Substitutions in a minibinder against a nuclear transport factor 2 family protein

The target was a nuclear transport factor 2 family protein from Sneathiella.

Target sequence: MENDQSKELIEGILGNIIEGKIEHVLPFLAEDVEVHICLGNQLYTDSFTATFMGHKGAMNFVTLHHHFLDLLKVIPTDFHQELNKVIVRGYLECRLTISGEKWISNWMQIWTFEGDQIRKIRMFSDFKQRATSKAPQTTRRLSSHISH

Starting binder sequence: DEDELVYLVINAAGGTAESPEEQEEYFEENKERIKALVEILKNDPEALRYFLGFALYIKENREA

The two are predicted to dock like this:
Amino acid sequence: MENDQSKELIEGILGNIIEGKIEHVLPFLAEDVEVHICLGNQLYTDSFTATFMGHKGAMNFVTLHHHFLDLLKVIPTDFHQELNKVIVRGYLECRLTISGEKWISNWMQIWTFEGDQIRKIRMFSDFKQRATSKAPQTTRRLSSHISH
Amino acid sequence: DEDELVYLVINAAGGTAESPEEQEEYFEENKERIKALVEILKNDPEALRYFLGFALYIKENREA
């Protein structure tokens, strides 16, 4: 698969994932696709990992995030293809849906192709809080709790 | 247990909802999202592990 075709495919899939349209993504995923995610710095033991298997796993991953995070910005910045793998780096900005807290991450994903289908996606994110927008809401709730 | 998952979701996403009254308020404001999340978490152990890890990550990295 040529670099431009892989880039366009991945950008389209990411767009559909952001919009929660997993059904538009499934045809590009191998039946035994592995979606691996690592939170934090994977080089240290403090990292947390999980793996979502198959189309059901991929659907659960996307649906979980759709209900739990509002993705405000997802910006892929670099694409590097090596053989059957594409390394994608980027930036994201999201809001936790229940609390309204804003979080950001630089992220990296390694997409492994098997023919024209995606066999594995490994995702690495290191989320950091944007501190500016949550203090008044948290303070108001704490004040209400304490005064009663 | 579904009730335990509801509290887990509220605490993970709400951060500071520590009283039963605050937890109940969060649940009522976010009922459909919480139910959808619980449905996935109770039926997919890896989804549960991921959500717990994300919740812990948020809790440890949340600014005071």

All complexes were modeled, and the binding outcomes drawn from them are predictions, not measurements.

The first design, carrying E22L, A47V and F51Y, was a poorer predicted binder than the starting sequence. Binder Val47 pressed against target Phe52 and Asn60, and binder Tyr51 added target Leu64 to its Phe68 contact. Binder Asn30 and Arg49, however, lost contacts with target Ile98 and Phe48, so the local gains may have come at a cost elsewhere.

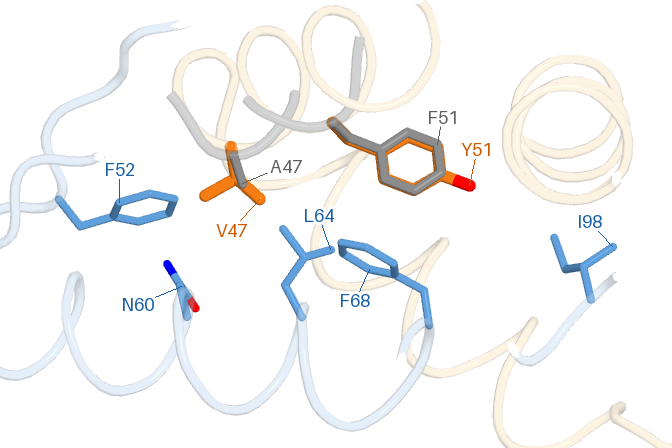
F51Y and A47V near target Phe52, Asn60, Leu64 and Phe68, with old side chains gray, new ones orange and target residues blue. Only one of the repeated predictions is pictured each time, with dashes for its possible hydrogen bonds; the discussion ignores those that don't recur across predictions.

E46R with E63V was predicted to impair binding. Binder Glu46 had hydrogen-bonded to the backbone of target Thr51, whereas arginine only grazed that strand. Binder Val63 preserved the contacts with target Gln129, making position 46 the likelier cause.

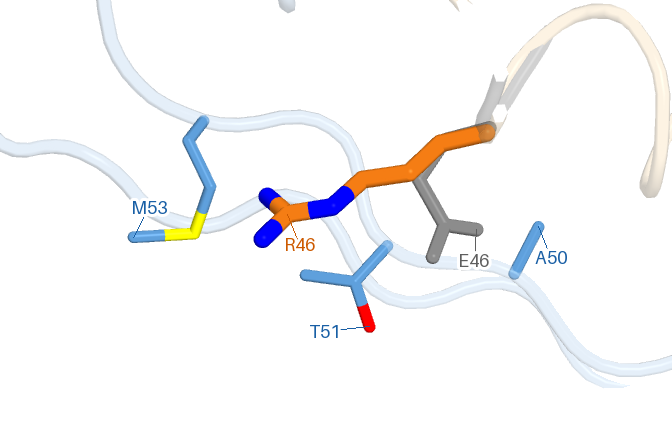
E46R beside target Ala50, Thr51 and Met53.

Combining V9E, Y26H and Y57F also gave a poorer predicted binder. Lacking a hydroxyl, binder Phe57 made neither of the tyrosine's hydrogen bonds, to target Asp126 and the Phe127 backbone. The binder shifted, and its residues 13, 26 and 30 lost their packing against target Ile98.

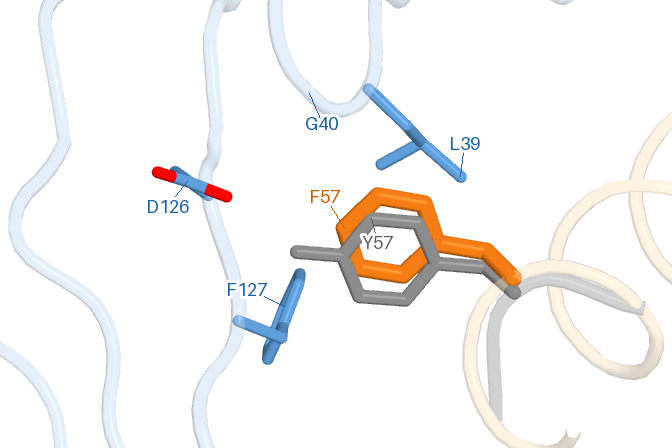
Y57F among target Leu39, Gly40, Asp126 and Phe127.

L37D and I40M together were predicted to impair binding severely, and the complex could not be modeled reliably. Binder Leu37 had lain against target Leu64, His67 and Phe68, and binder Ile40 against target Asn60, Thr63 and Leu64. Burying a carboxylate on this largely nonpolar helix face would probably be costly, although neither substitution was tested alone.

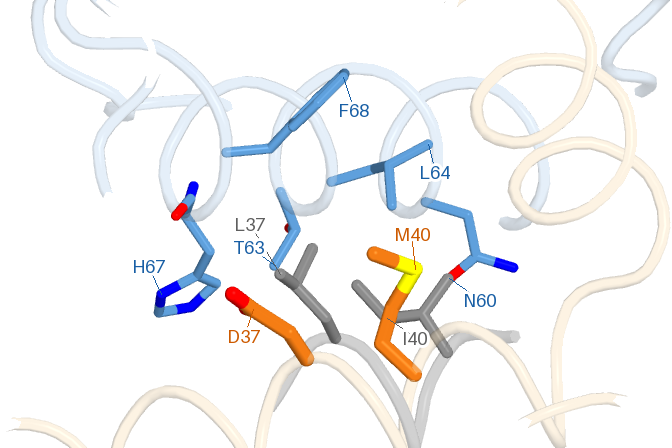
L37D and I40M overlaid on the earlier pose, beside target Asn60, Thr63, Leu64, His67 and Phe68.

G14T with E63L left predicted binding essentially unchanged. Binder Leu63 retained the hydrogen bond to target Gln129, which came from the binder's backbone and needed no glutamate. The binder moved, trading contacts at target Thr97 and Ile98 for others at Thr49, Leu64 and His67, and the substitutions were not kept.

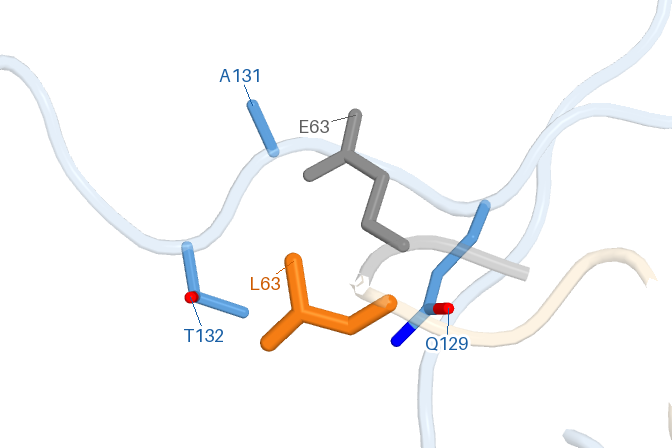
E63L near target Gln129, Ala131 and Thr132.

The design with N43E, Y57H and I58L was a better predicted binder and became the current lead. Binder Glu43 formed a salt bridge with target Lys56, where asparagine had made no lasting contact. Binder His57 kept a polar ring at its site and hydrogen-bonded to the backbone of target Asp126. Binder Leu58 added target Phe127 to its contacts with Leu96 and Trp103. Any of the three could have contributed.

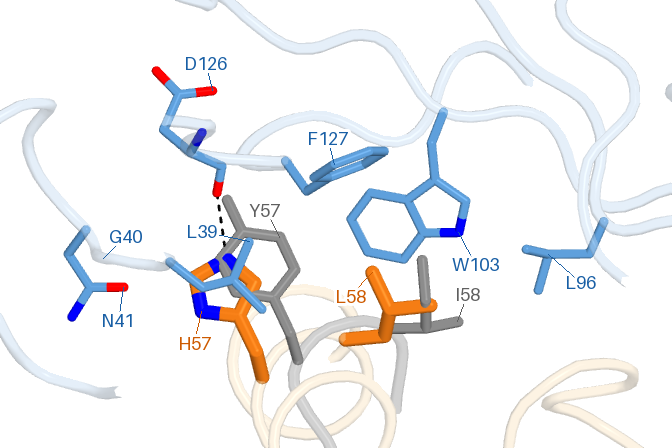
Y57H and I58L near target Leu39, Gly40, Leu96, Trp103, Asp126 and Phe127.

Adding G15S and A47G to this lead was predicted to impair binding sharply. The methyl of binder Ala47 had rested on target Phe52, which glycine hardly reached, and binder Ser15 found no partner. Glycine may also have loosened the third helix. Contacts with target Asn60, His67 and Ile98 were lost elsewhere.

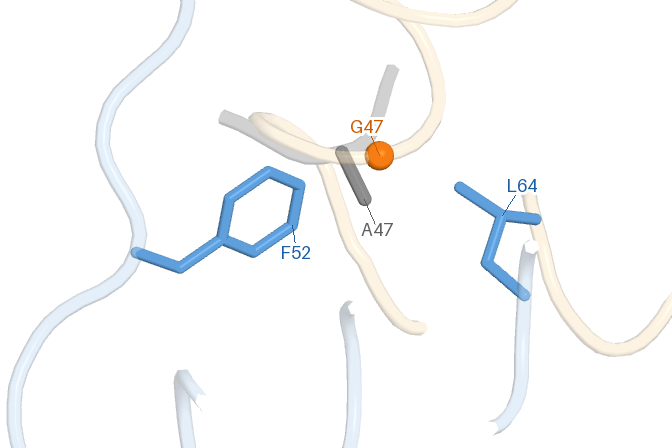
A47G beside target Phe52 and Leu64.

N30H, R33H and L37I produced a much better predicted binder, which replaced the current lead. Binder His30 gained a hydrogen bond to the backbone of target Ile98, and binder His33 bonded to the side chain of target His67 rather than its backbone. Binder Ile37 kept the leucine's partners, while binder Ala12 and Ala13 closed onto target Phe68. The group appeared to seat the first two helices more snugly.

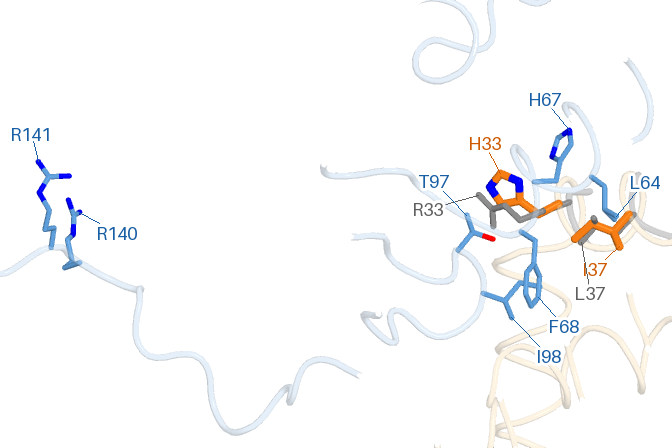
R33H and L37I near target Leu64, His67, Phe68, Thr97 and Ile98.

A13L, A36G and N61Q were jointly predicted to impair binding. Binder Leu13 reached no new partners, while binder Ala12 and Leu58 lost contact with target Phe68, possibly displaced by the added bulk. Binder Gly36 gave up most of the contact with target His67, and binder Gln61 kept target Trp103 but not Lys128.

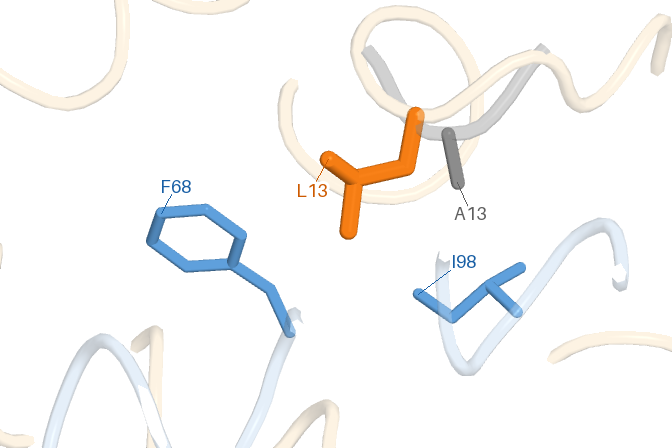
A13L beside target Phe68 and Ile98, with the old binder overlaid on the new pose.

A poorer predicted binder also resulted from H33R, I40V and E46A. Binder Arg33 lost the histidine's hydrogen bond and packing with target His67, the shorter binder Val40 fell away from target Leu64, and binder Ala46 could not bond to the backbone of target Thr51. Each removed an interaction, so the decline could not be assigned to one.

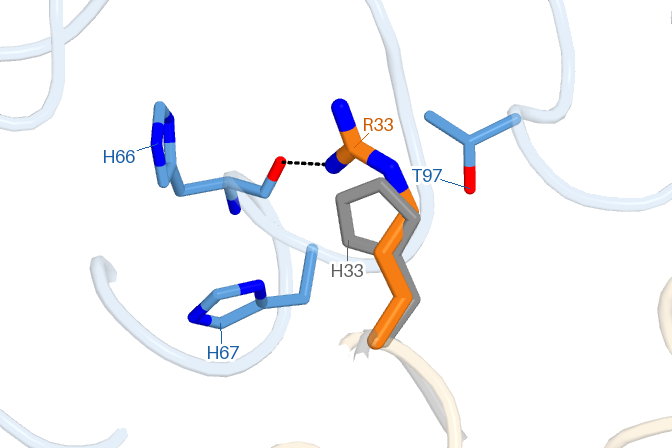
H33R near target His66, His67 and Thr97.

I34L, Y50T and H57W were predicted to impair binding greatly. Binder Tyr50 had filled a pocket lined by target Ile37, Phe48, Ala50, Phe52 and Leu64, hydrogen-bonding to target His65. Threonine reached only the strand at its rim. The binder adopted a different pose, with its Trp57 against target Asp46 and Phe48 and its Leu34 away from target Ile98.

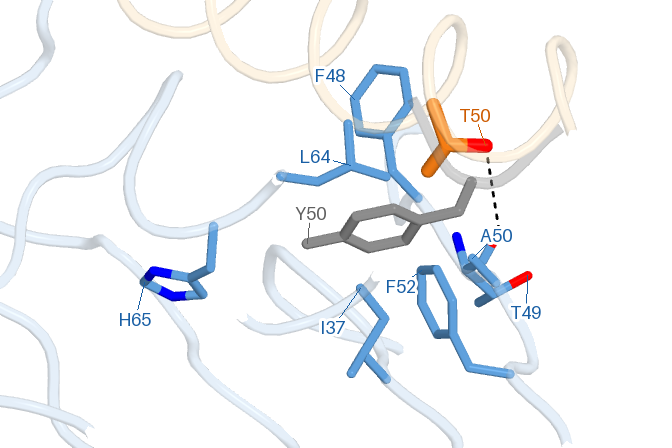
Y50T among target Ile37, Phe48, Thr49, Ala50, Phe52, Leu64 and His65.

With E43R, F54I and N61Y, the design was a poorer predicted binder. The charge reversal at binder position 43 exchanged the salt bridge with target Lys56 for a hydrogen bond to target Asn60. Binder Ile54 kept target Leu39 and Phe68 but lost Leu69 and Phe127, suggesting that this pocket needed the reach of a ring. Binder Tyr61 added a contact with target Asn41.

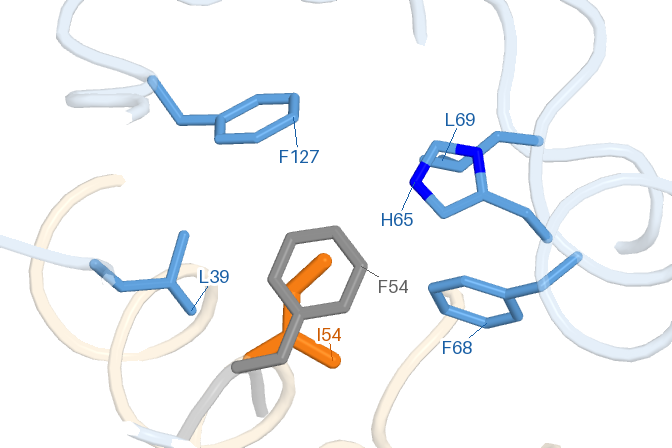
F54I among target Leu39, His65, Phe68, Leu69 and Phe127.

G14V with N61Q was predicted to improve binding, and this design became the current lead. Binder Gln61, one methylene longer than asparagine, hydrogen-bonded to target Asn41 while staying against Trp103. Binder Val14 only brushed target Ser99 and Glu101. The new bond was a plausible source of the gain, but it had been absent when N61Q accompanied A13L and A36G, so it appeared to depend on context.

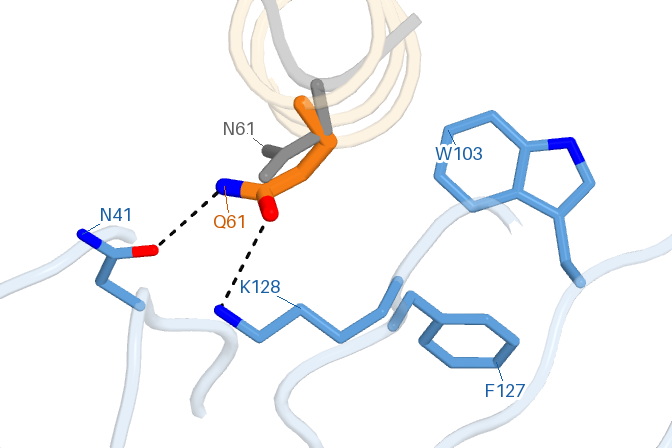
N61Q near target Asn41, Trp103, Phe127 and Lys128.

I37M and I40N made a far poorer predicted binder. Binder Met37 lost target Leu64, and binder Asn40 lost target Asn60 and Thr63. The salt bridge to target Lys56 and the binder's hydrogen bond to target Ser99 also disappeared. The two branched, nonpolar isoleucines probably fitted this helix better than a flexible chain and a polar amide.

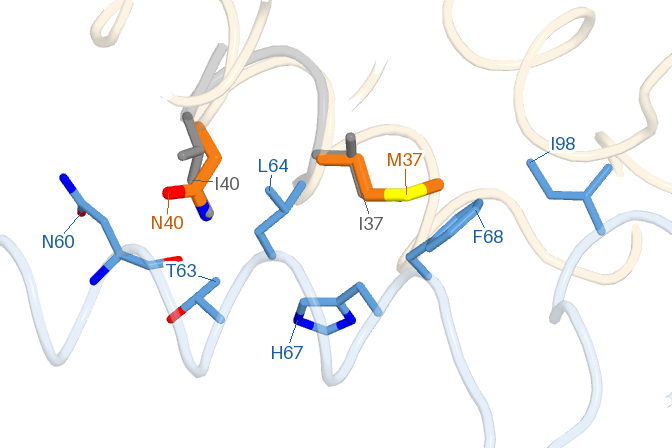
I37M and I40N beside target Asn60, Thr63, Leu64, His67 and Phe68.

A13G, L41A and F54V, which all shortened side chains, were predicted to impair binding markedly. Binder Gly13 retained its backbone bond to target Ser99 but no longer packed against Phe68 or Ile98. Binder Val54, like isoleucine before it, missed target Leu69 and Phe127. Binder Leu41 had contributed little direct contact, though its loss may have affected the fold.

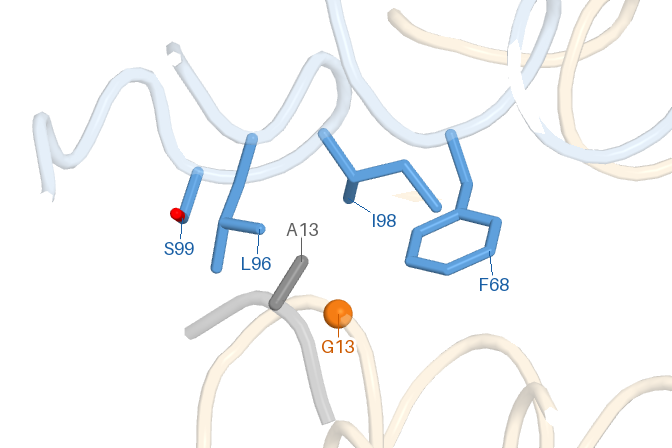
A13G near target Phe68, Leu96, Ile98 and Ser99.

Predicted binding was also much poorer with H33S, I37N and H57L. Binder Ser33 still bonded to target His67 but lost Thr97, and binder Asn37 kept only target Leu64. The nonpolar binder Leu57 could not reproduce the hydrogen bonds to the backbone of target Asp126 and Phe127. The binder slid, breaking its bonds to target Ile98 and Ser99.

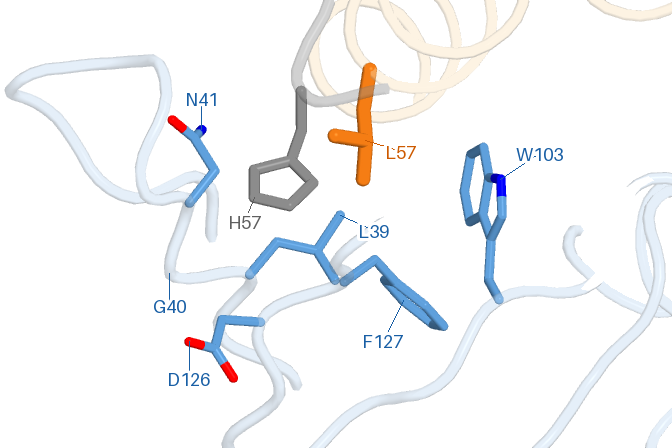
H57L near target Leu39, Gly40, Trp103, Asp126 and Phe127.

Y26F with F51A was predicted to impair binding substantially. Binder Phe26 lost the tyrosine's contact with target Ile98, and binder Ala51 kept target Phe68 but not Leu64. These losses seemed modest for so large a decline, and removing the ring at position 51 may also have disturbed packing between the binder's helices.

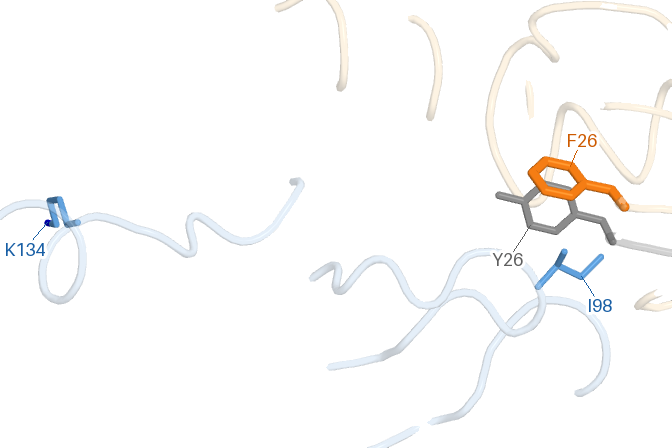
Y26F near target Ile98 and Lys134.

The design bearing Y50H, F54V and H57F was a much poorer predicted binder. Binder His50 still hydrogen-bonded to target His65 but no longer reached target Ile37, Phe52 or Leu64, suggesting that the bond could not substitute for filling the pocket. Binder Val54 touched only target Phe68, binder Phe57 made no hydrogen bonds, and the binder sat differently on the target.

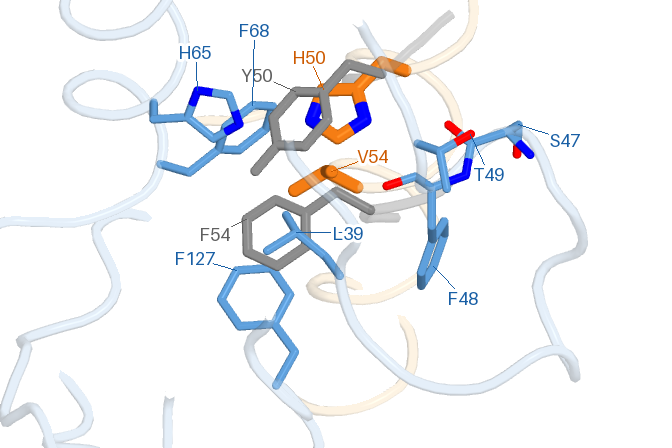
Y50H and F54V near target Leu39, Phe48, Thr49, His65, Phe68 and Phe127.

D3E, A13L and E29R were predicted to impair binding strongly. Binder positions 3 and 29 had no persistent target contacts before or after. As in the earlier design with Leu13, binder Ala12 and Leu58 lost target Phe68, consistent with crowding. The contacts did not fully explain the size of the decline.

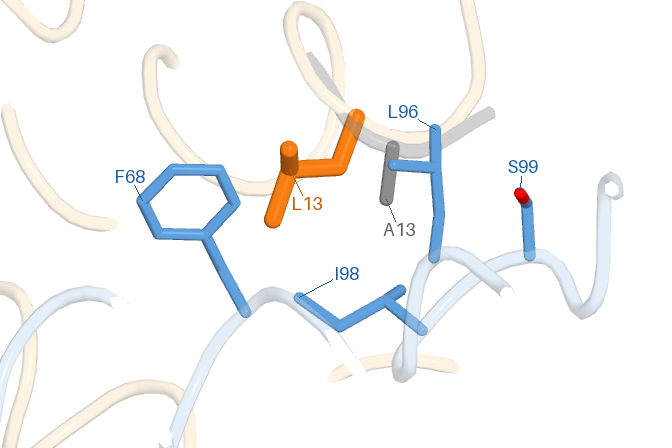
A13L near target Phe68, Leu96, Ile98 and Ser99.

The best design overall carried G14V, N30H, R33H, L37I, N43E, Y57H, I58L and N61Q. It was a far better predicted binder than the starting sequence, with a confidently modeled interface.

Best binder sequence: DEDELVYLVINAAVGTAESPEEQEEYFEEHKEHIKAIVEILKEDPEALRYFLGFALHLKEQREA

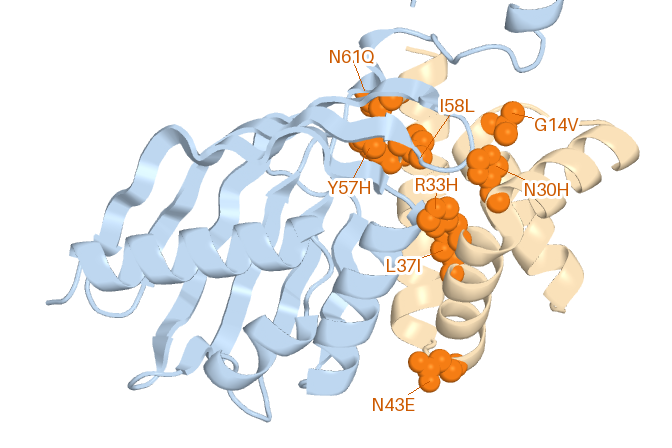
The whole final complex, with the target pale blue, the binder pale orange and side chains that differ from the start as orange spheres.

The predictions favored a nonpolar core around target Leu64 and Phe68 and the adjoining pockets. On the binder, this meant tyrosine at position 50 to fill its pocket and bond to target His65, phenylalanine at 51 and 54, branched aliphatic residues at 37 and 40, and alanine at the close-fitting positions 13 and 47.

Around this core, they favored well-placed polar groups. Binder His30 and His33 bonded to target Ile98 and His67, binder Glu43 paired with target Lys56, and binder Gln61 reached target Asn41. Binder Glu46 bonded to the backbone of target Thr51, and binder His57 to that of target Asp126 and Phe127. Binder Tyr26 covered target Ile98, while binder Leu58 and Arg62 lay against target Trp103.

Because substitutions were made in groups, these individual preferences remained inferences. The predictions argued against polar or charged residues at binder positions 37 and 40, smaller side chains at 50, 51 and 54, either glycine or added bulk at 13 and 47, arginine at 43 or 46, and any residue at 57 unable to hydrogen-bond to the target's loop at Asp126 and Phe127.